Researcher: The target is a bacterial TfoX N-terminal domain-containing protein, possibly just one domain of it. The site spans strands, loops and a helix near its C-terminus.

Target sequence: MAKVKLSYDQIAEKMVQKYEDVDHGKMMSSPALIHNNKVFAFYYGDSMVFKLGKDYDIKQHGEIKYEPLNPFKNKAPMLAWYVIGYDAVAQWDSLAEAAYKIMKEVFTADLKV

Starting nanobody, numbered sequentially rather than by an antibody scheme: QVQLQESGGGLVQAGGSLRLSCAASGTTEGNIEMGWYRQAPGKERELVAGIFENGFANYADSVKSRFTISRDNAKNTVYLQMNSLKPEDTAVYYCAADAGFPLNLYYWGQGTQVTVSS

How do they meet?

Modeller: The binder's CDRs cover target lysines and a patch of methionines and aromatics, while its framework meets the target's Asn36, Asn37 and C-terminal tail. All structures and outcomes here are computed predictions about the interface, not measurements.

Researcher: In CDR3, binder Asp98 forms a salt bridge with target Lys51, and binder Tyr106 rests on target Val106. What does D98E+Y106M do?

Modeller: It ranks better and becomes the reference, our running best. Glu98 bridges both target Lys38 and Lys51, while Met106 keeps the Val106 contact. Glutamate's extra reach may explain the gain, though the replacements are not separated.

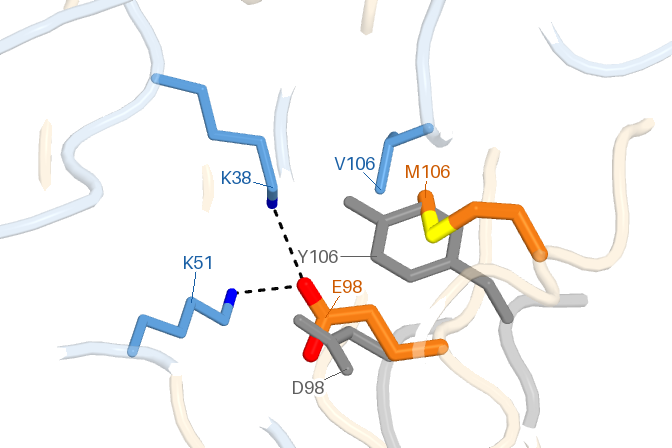
D98E+Y106M with target Lys38, Lys51 and Val106; old side chains are gray, new ones orange and target residues blue. These views use one predicted model apiece and draw its polar contacts as dashes; the discussion ignores those that don't recur across predictions.

Researcher: E98Y+N104Y replaces that glutamate and binder Asn104, which hydrogen-bonds to target Glu105. How does it fare?

Modeller: Far worse, and no reliable binding arrangement emerges. Tyrosine lacks the charge to pair with the lysines, a plausible cause.

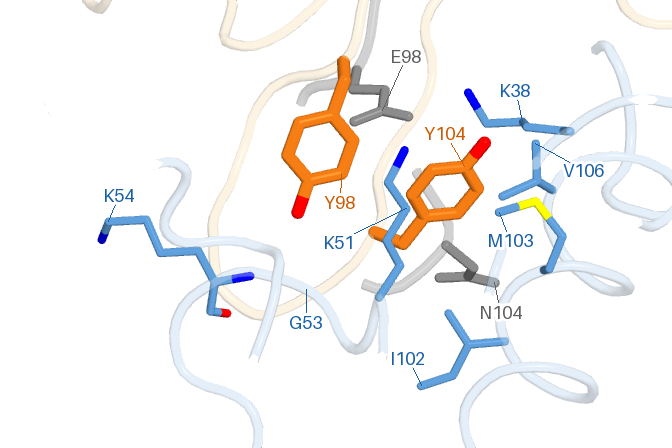
E98Y+N104Y with target residues including Lys38, Lys51 and Val106.

Researcher: And E98W+L103Y? Besides Glu98's lysine pairing, it changes binder Leu103, which lies against target Leu52, Gly53, Tyr56 and Ile102.

Modeller: This variant ranks far worse. The nanobody sits differently, with Trp98 on target Met28 and Ser29 and Tyr103 making no lasting contact. Losing the salt bridges may release the original orientation.

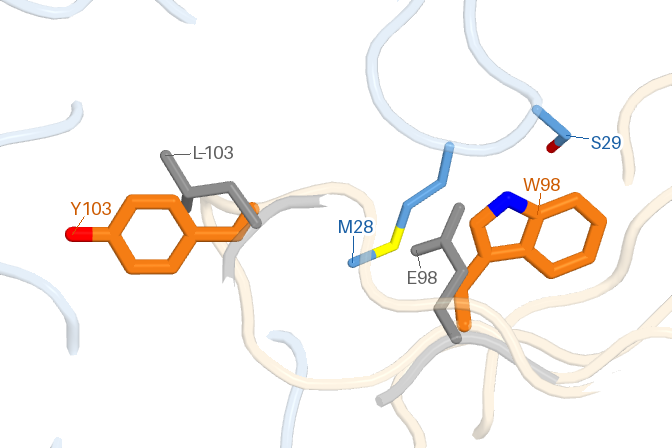
E98W+L103Y with target Met28 and Ser29.

Researcher: Binder Phe52, in CDR2, contacts target Met27, Met78 and Trp81. What about F52R+N104R, which also replaces the asparagine bonded to target Glu105?

Modeller: The ranking is far worse, and the binder's placement is uncertain. A charged arginine probably suits that nonpolar patch poorly, although either replacement could be responsible.

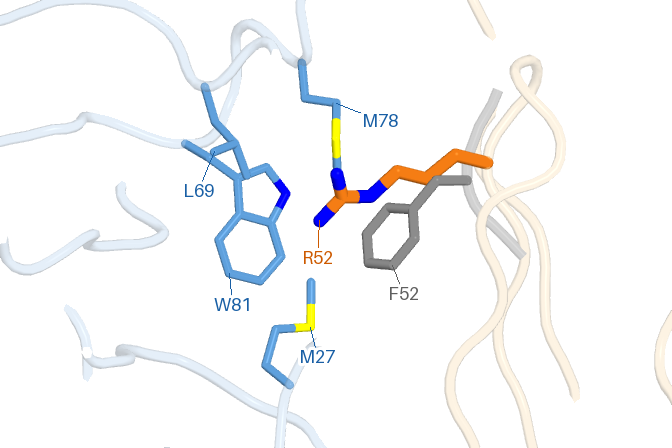
F52R with target Met27, Leu69, Met78 and Trp81.

Researcher: N58H+L103M changes binder Asn58, which grazes target Lys26, Asn37 and Val39, and the leucine beside target Leu52 and Ile102. What happens?

Modeller: It ranks far worse, with no dependable model of the complex. The old contacts do not explain so large an effect.

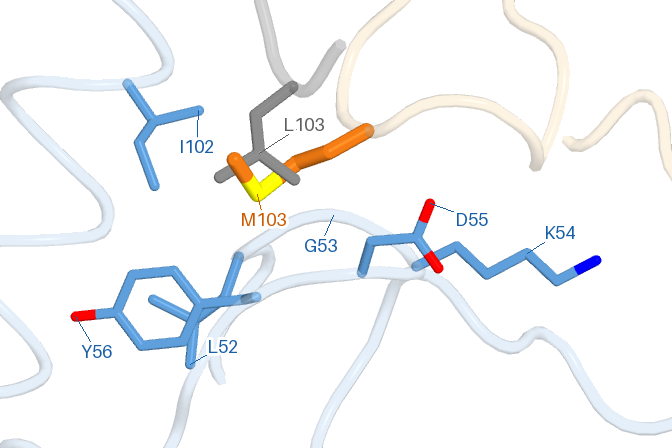
L103M with target residues including Leu52, Gly53, Tyr56 and Ile102.

Researcher: What about E98Y+L103S, at the same lysine-pairing glutamate and packed leucine?

Modeller: That ranks worse. The binder docks another way, with Tyr98 on target Met27 and Met28 and Ser103 just brushing target Asn37 and Lys38. Again, the missing charge is a likely contributor.

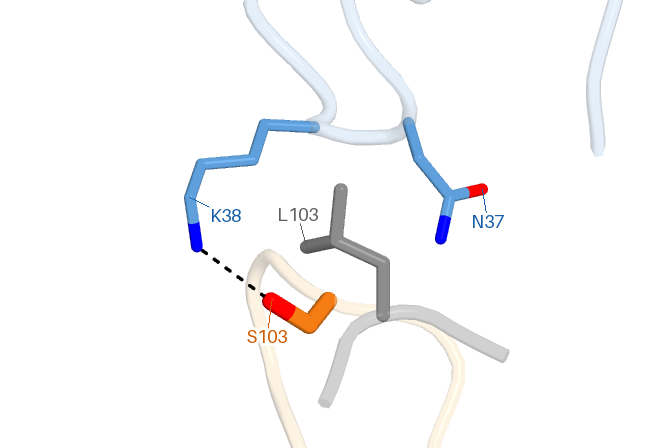
E98Y+L103S at position 103, with target Asn37 and Lys38.

Researcher: Binder Phe56 covers target Met27, Met28 and Phe72. How does F56Y+E98R do, changing it along with the lysines' partner?

Modeller: Worse than the reference. In a different orientation, Tyr56 meets target Tyr44 and Gly45 and hydrogen-bonds to the Asp46 backbone. Arg98 lies on target Met27 and Met28, bonding to the former's backbone. The lysines would be expected to repel it from its old place.

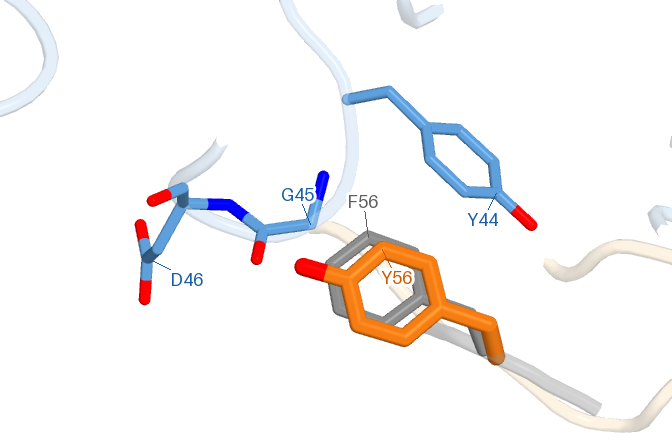
F56Y with target Tyr44, Gly45 and Asp46.

Researcher: F56S+L103H alters two nonpolar binder contacts, the ring on target Met28 and Phe72 and the leucine by target Ile102. What is the result?

Modeller: It comes out far worse, and the prediction settles on no convincing arrangement. Serine is probably too small and polar to cover the ring's patch.

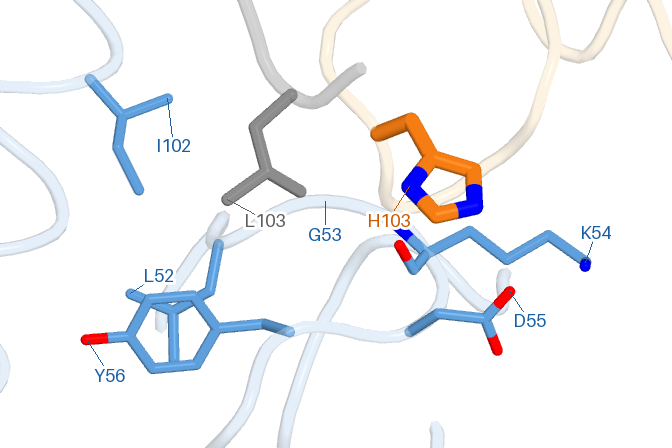
L103H with target residues including Leu52, Gly53, Tyr56 and Ile102.

Researcher: And F56Y+L103R, at those same two contacts?

Modeller: The ranking is about the same, so the reference stays. With the binder shifted, Tyr56 retains target Met28 and Phe72 and hydrogen-bonds to the Met28 backbone. Arg103 rests on target Glu105 and Ala109, while binder Phe52 loses target Trp81. Gains and losses may cancel.

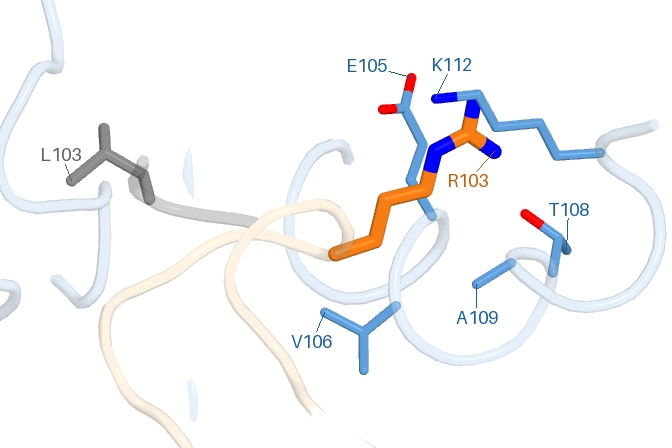
L103R with target residues including Glu105, Val106 and Ala109.

Researcher: Binder Glu29, in CDR1, has no stable contact in the reference. What does E29L+F56M do, also replacing the ring on target Met27, Met28 and Phe72?

Modeller: This variant ranks better, and both replacements carry forward into the new reference. Leu29 makes no stable contact either, but Met56 lies against target Met28, Phe72 and Met78. The binder shifts, and its Phe101 gains target Lys51, Leu52 and Gly53. Flexible methionine may fit the patch more comfortably, though Leu29 could contribute indirectly.

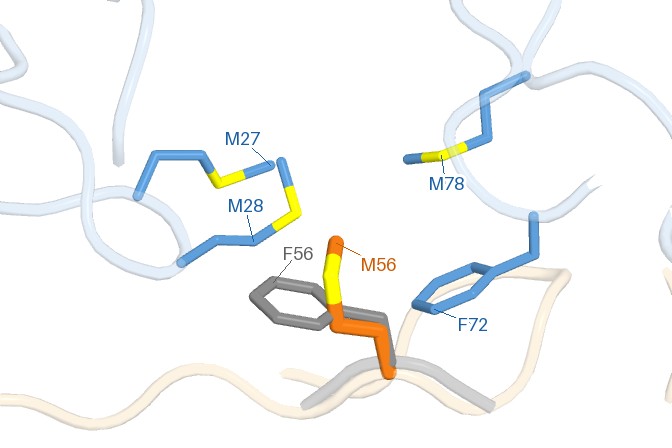
F56M with target Met27, Met28, Phe72 and Met78.

Researcher: Binder Asn54 touches target Phe72 and Lys75, and binder Leu103 now leans on target Glu105. How about N54D+L103M?

Modeller: It ranks far worse. The binder moves, Asp54 keeps only Phe72, and Met103 meets target Leu52 and Gly53. Binder Arg45 loses its hold on target Phe107 and Leu111. A charge beside Phe72 may be costly, but Met103 is also suspect, having appeared in another poor variant.

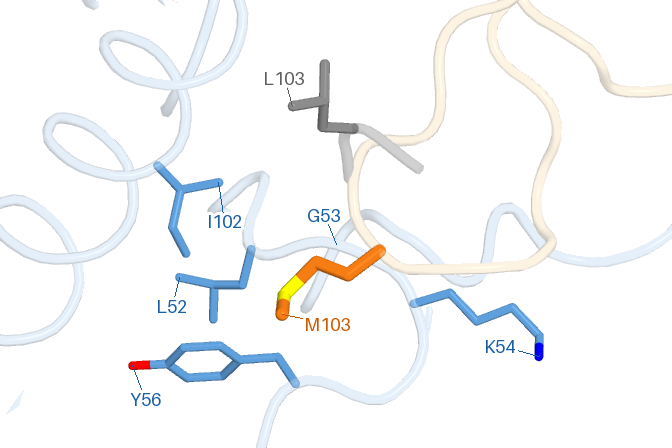
L103M with target residues including Leu52, Gly53 and Ile102.

Researcher: I32F+E98N changes binder Ile32, which has no consistent target contact, and the glutamate between the target lysines. Where does it rank?

Modeller: Far worse, without a trustworthy docking position. Asparagine is polar but neutral, which suggests that polarity alone cannot substitute for the salt bridges. Phe32 may also disturb its own loop.

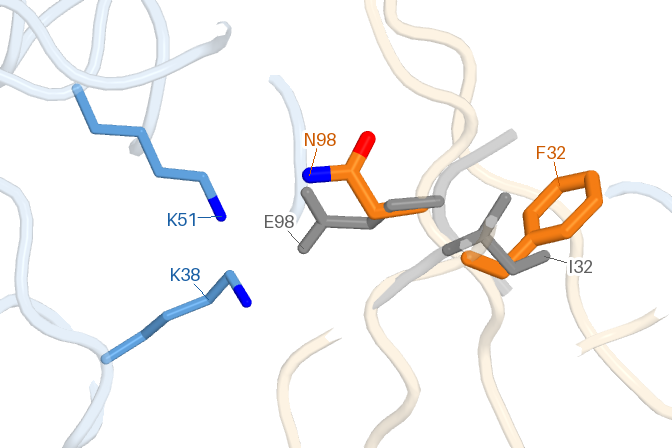
I32F+E98N with target Lys38 and Lys51.

Researcher: Binder Phe101 spans target Lys51, Leu52, Gly53, Ile102, Met103 and Val106, while binder Met56 covers target Met28, Phe72 and Met78. What about M56S+F101Q?

Modeller: The pair ranks far worse. Ser56 retains only Phe72, and Gln101 scarcely reaches target Asp55. Stripping nonpolar packing from two places at once is the likely cost.

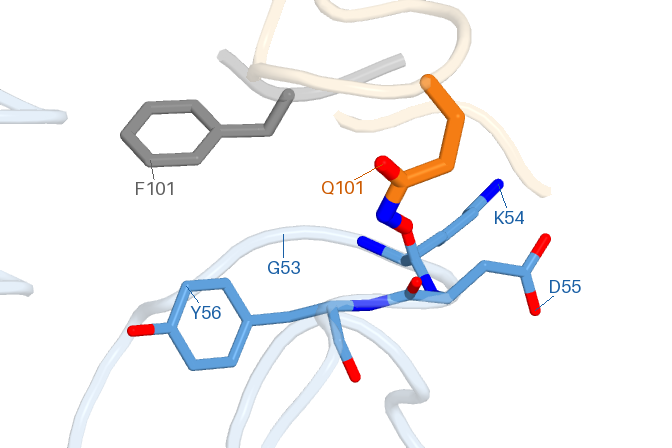
F101Q with target Gly53, Lys54, Asp55 and Tyr56.

Researcher: L103R+M106Y changes the binder residues on target Glu105 and Val106, restoring the starting tyrosine. How does that compare?

Modeller: It ranks worse, even though Arg103 forms a salt bridge with target Asp55 and Tyr106 keeps Val106. Binder Arg45 loses its backbone bond to target Phe107, and binder Phe101 loses target Gly53. Since Arg103 is tolerated alongside Tyr56, this hints that methionine suits position 106.

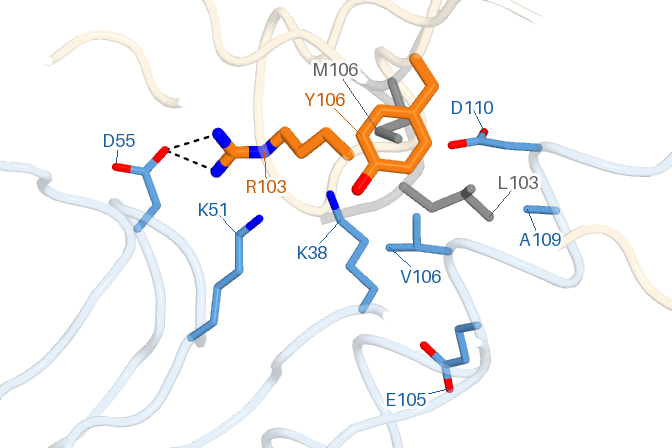
L103R+M106Y with target residues including Asp55, Glu105 and Val106.

Researcher: Binder Tyr107 only skims target Lys112. What happens with F52I+Y107D, which also replaces the ring on target Met27, Met78 and Trp81?

Modeller: The result is far worse. Ile52 keeps all three neighbours, and Asp107 finds no lasting partner. The binder shifts, gaining CDR2 contacts but losing framework hydrogen bonds from Tyr37 to target Lys38 and from Glu44 to target Asn36. Perhaps the ring's shape helps seat the framework.

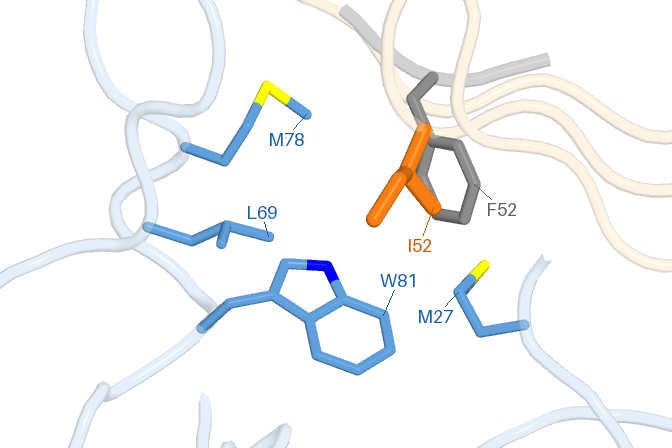
F52I with target Met27, Leu69, Met78 and Trp81.

Researcher: And F52Y+N54R, changing that same ring and the asparagine against target Phe72 and Lys75?

Modeller: It ranks far worse, leaving the complex poorly defined. The added hydroxyl may not fit the nonpolar patch, or target Lys75 may repel Arg54.

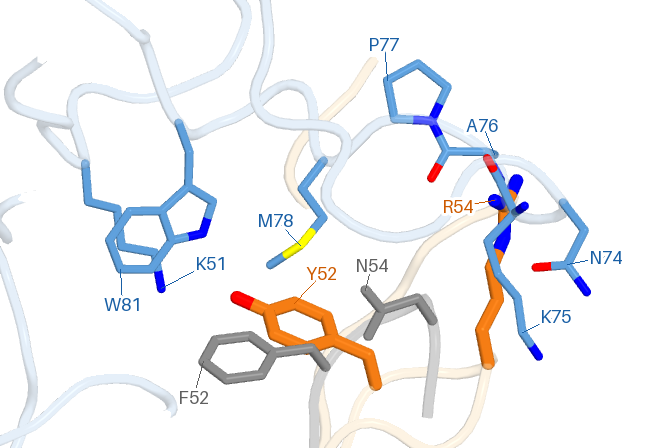
F52Y+N54R with target residues including Lys75, Met78 and Trp81.

Researcher: F101R+Y107N replaces the binder ring spread between target Lys51 and Val106, and the tyrosine near target Lys112. What follows?

Modeller: The ranking is essentially unchanged, and the reference stands. Neither new side chain makes a persistent contact, so the contacts do not explain this tolerance. Phe101 appears replaceable, which casts more suspicion on Ser56 in M56S+F101Q.

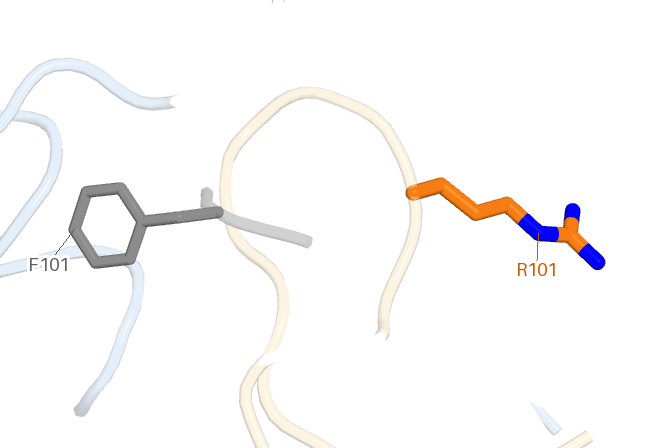
F101R, with no target residue near enough to be drawn.

Researcher: Binder Asn58 lightly touches target Lys26 and Val39, and binder Leu103 sits on target Glu105. What about N58E+L103I?

Modeller: It ranks about level and is not kept. Glu58 gains a salt bridge with target Lys38, Ile103 has no regular contact, and binder Arg45 loses its bond to target Phe107. Lys38 already has acidic partners, so another may add little.

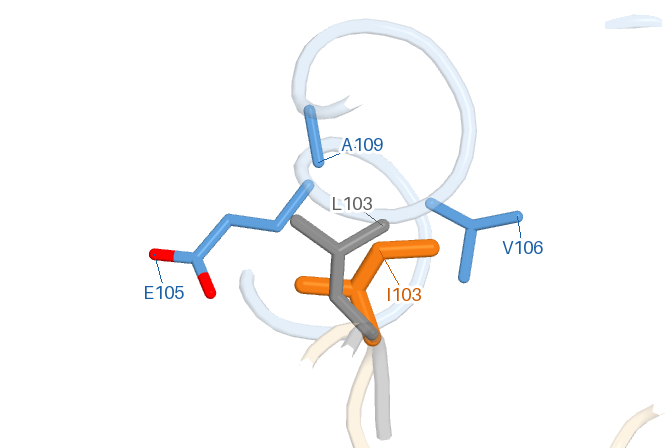
L103I with target Glu105, Val106 and Ala109.

Researcher: Which design is best overall?

Modeller: The one carrying E29L+F56M+D98E+Y106M. It ranks far better than the start, and its interface is predicted with confidence.

Final sequence: QVQLQESGGGLVQAGGSLRLSCAASGTTLGNIEMGWYRQAPGKERELVAGIFENGMANYADSVKSRFTISRDNAKNTVYLQMNSLKPEDTAVYYCAAEAGFPLNLMYWGQGTQVTVSS

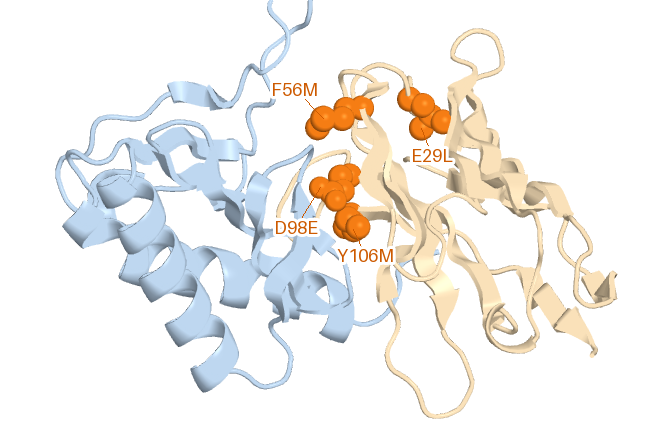
The final complex, with the target pale blue, the binder pale orange and the changed side chains as orange spheres.

Researcher: So what does this target want from a binder?

Modeller: Every variant pairs two replacements, so individual preferences are inferences. The predictions favor acids at binder positions 33 and 98, facing target Lys38 and Lys51. Every variant that removes Glu98 ranks worse.

They also favor nonpolar coverage of target Met27, Met28, Phe72, Met78 and Trp81, with phenylalanine at binder position 52, methionine at 56 and neutral Asn54 alongside. In CDR3, methionine at 106 seems to suit target Val106. Binder Phe101 packs widely but can be replaced, and position 103 tolerates arginine or isoleucine in some pairings.

The framework is never varied, but carries much of the modelled interface: binder residues 44 to 47 hydrogen-bond to target Asn36 and Asn37, while binder Tyr37, Arg45 and Trp108 hold the region around target Phe107 and Leu111.

The predictions argue against losing the charge at binder position 98, replacing Phe52, shrinking 56 to serine, charging 54 or putting methionine at 103.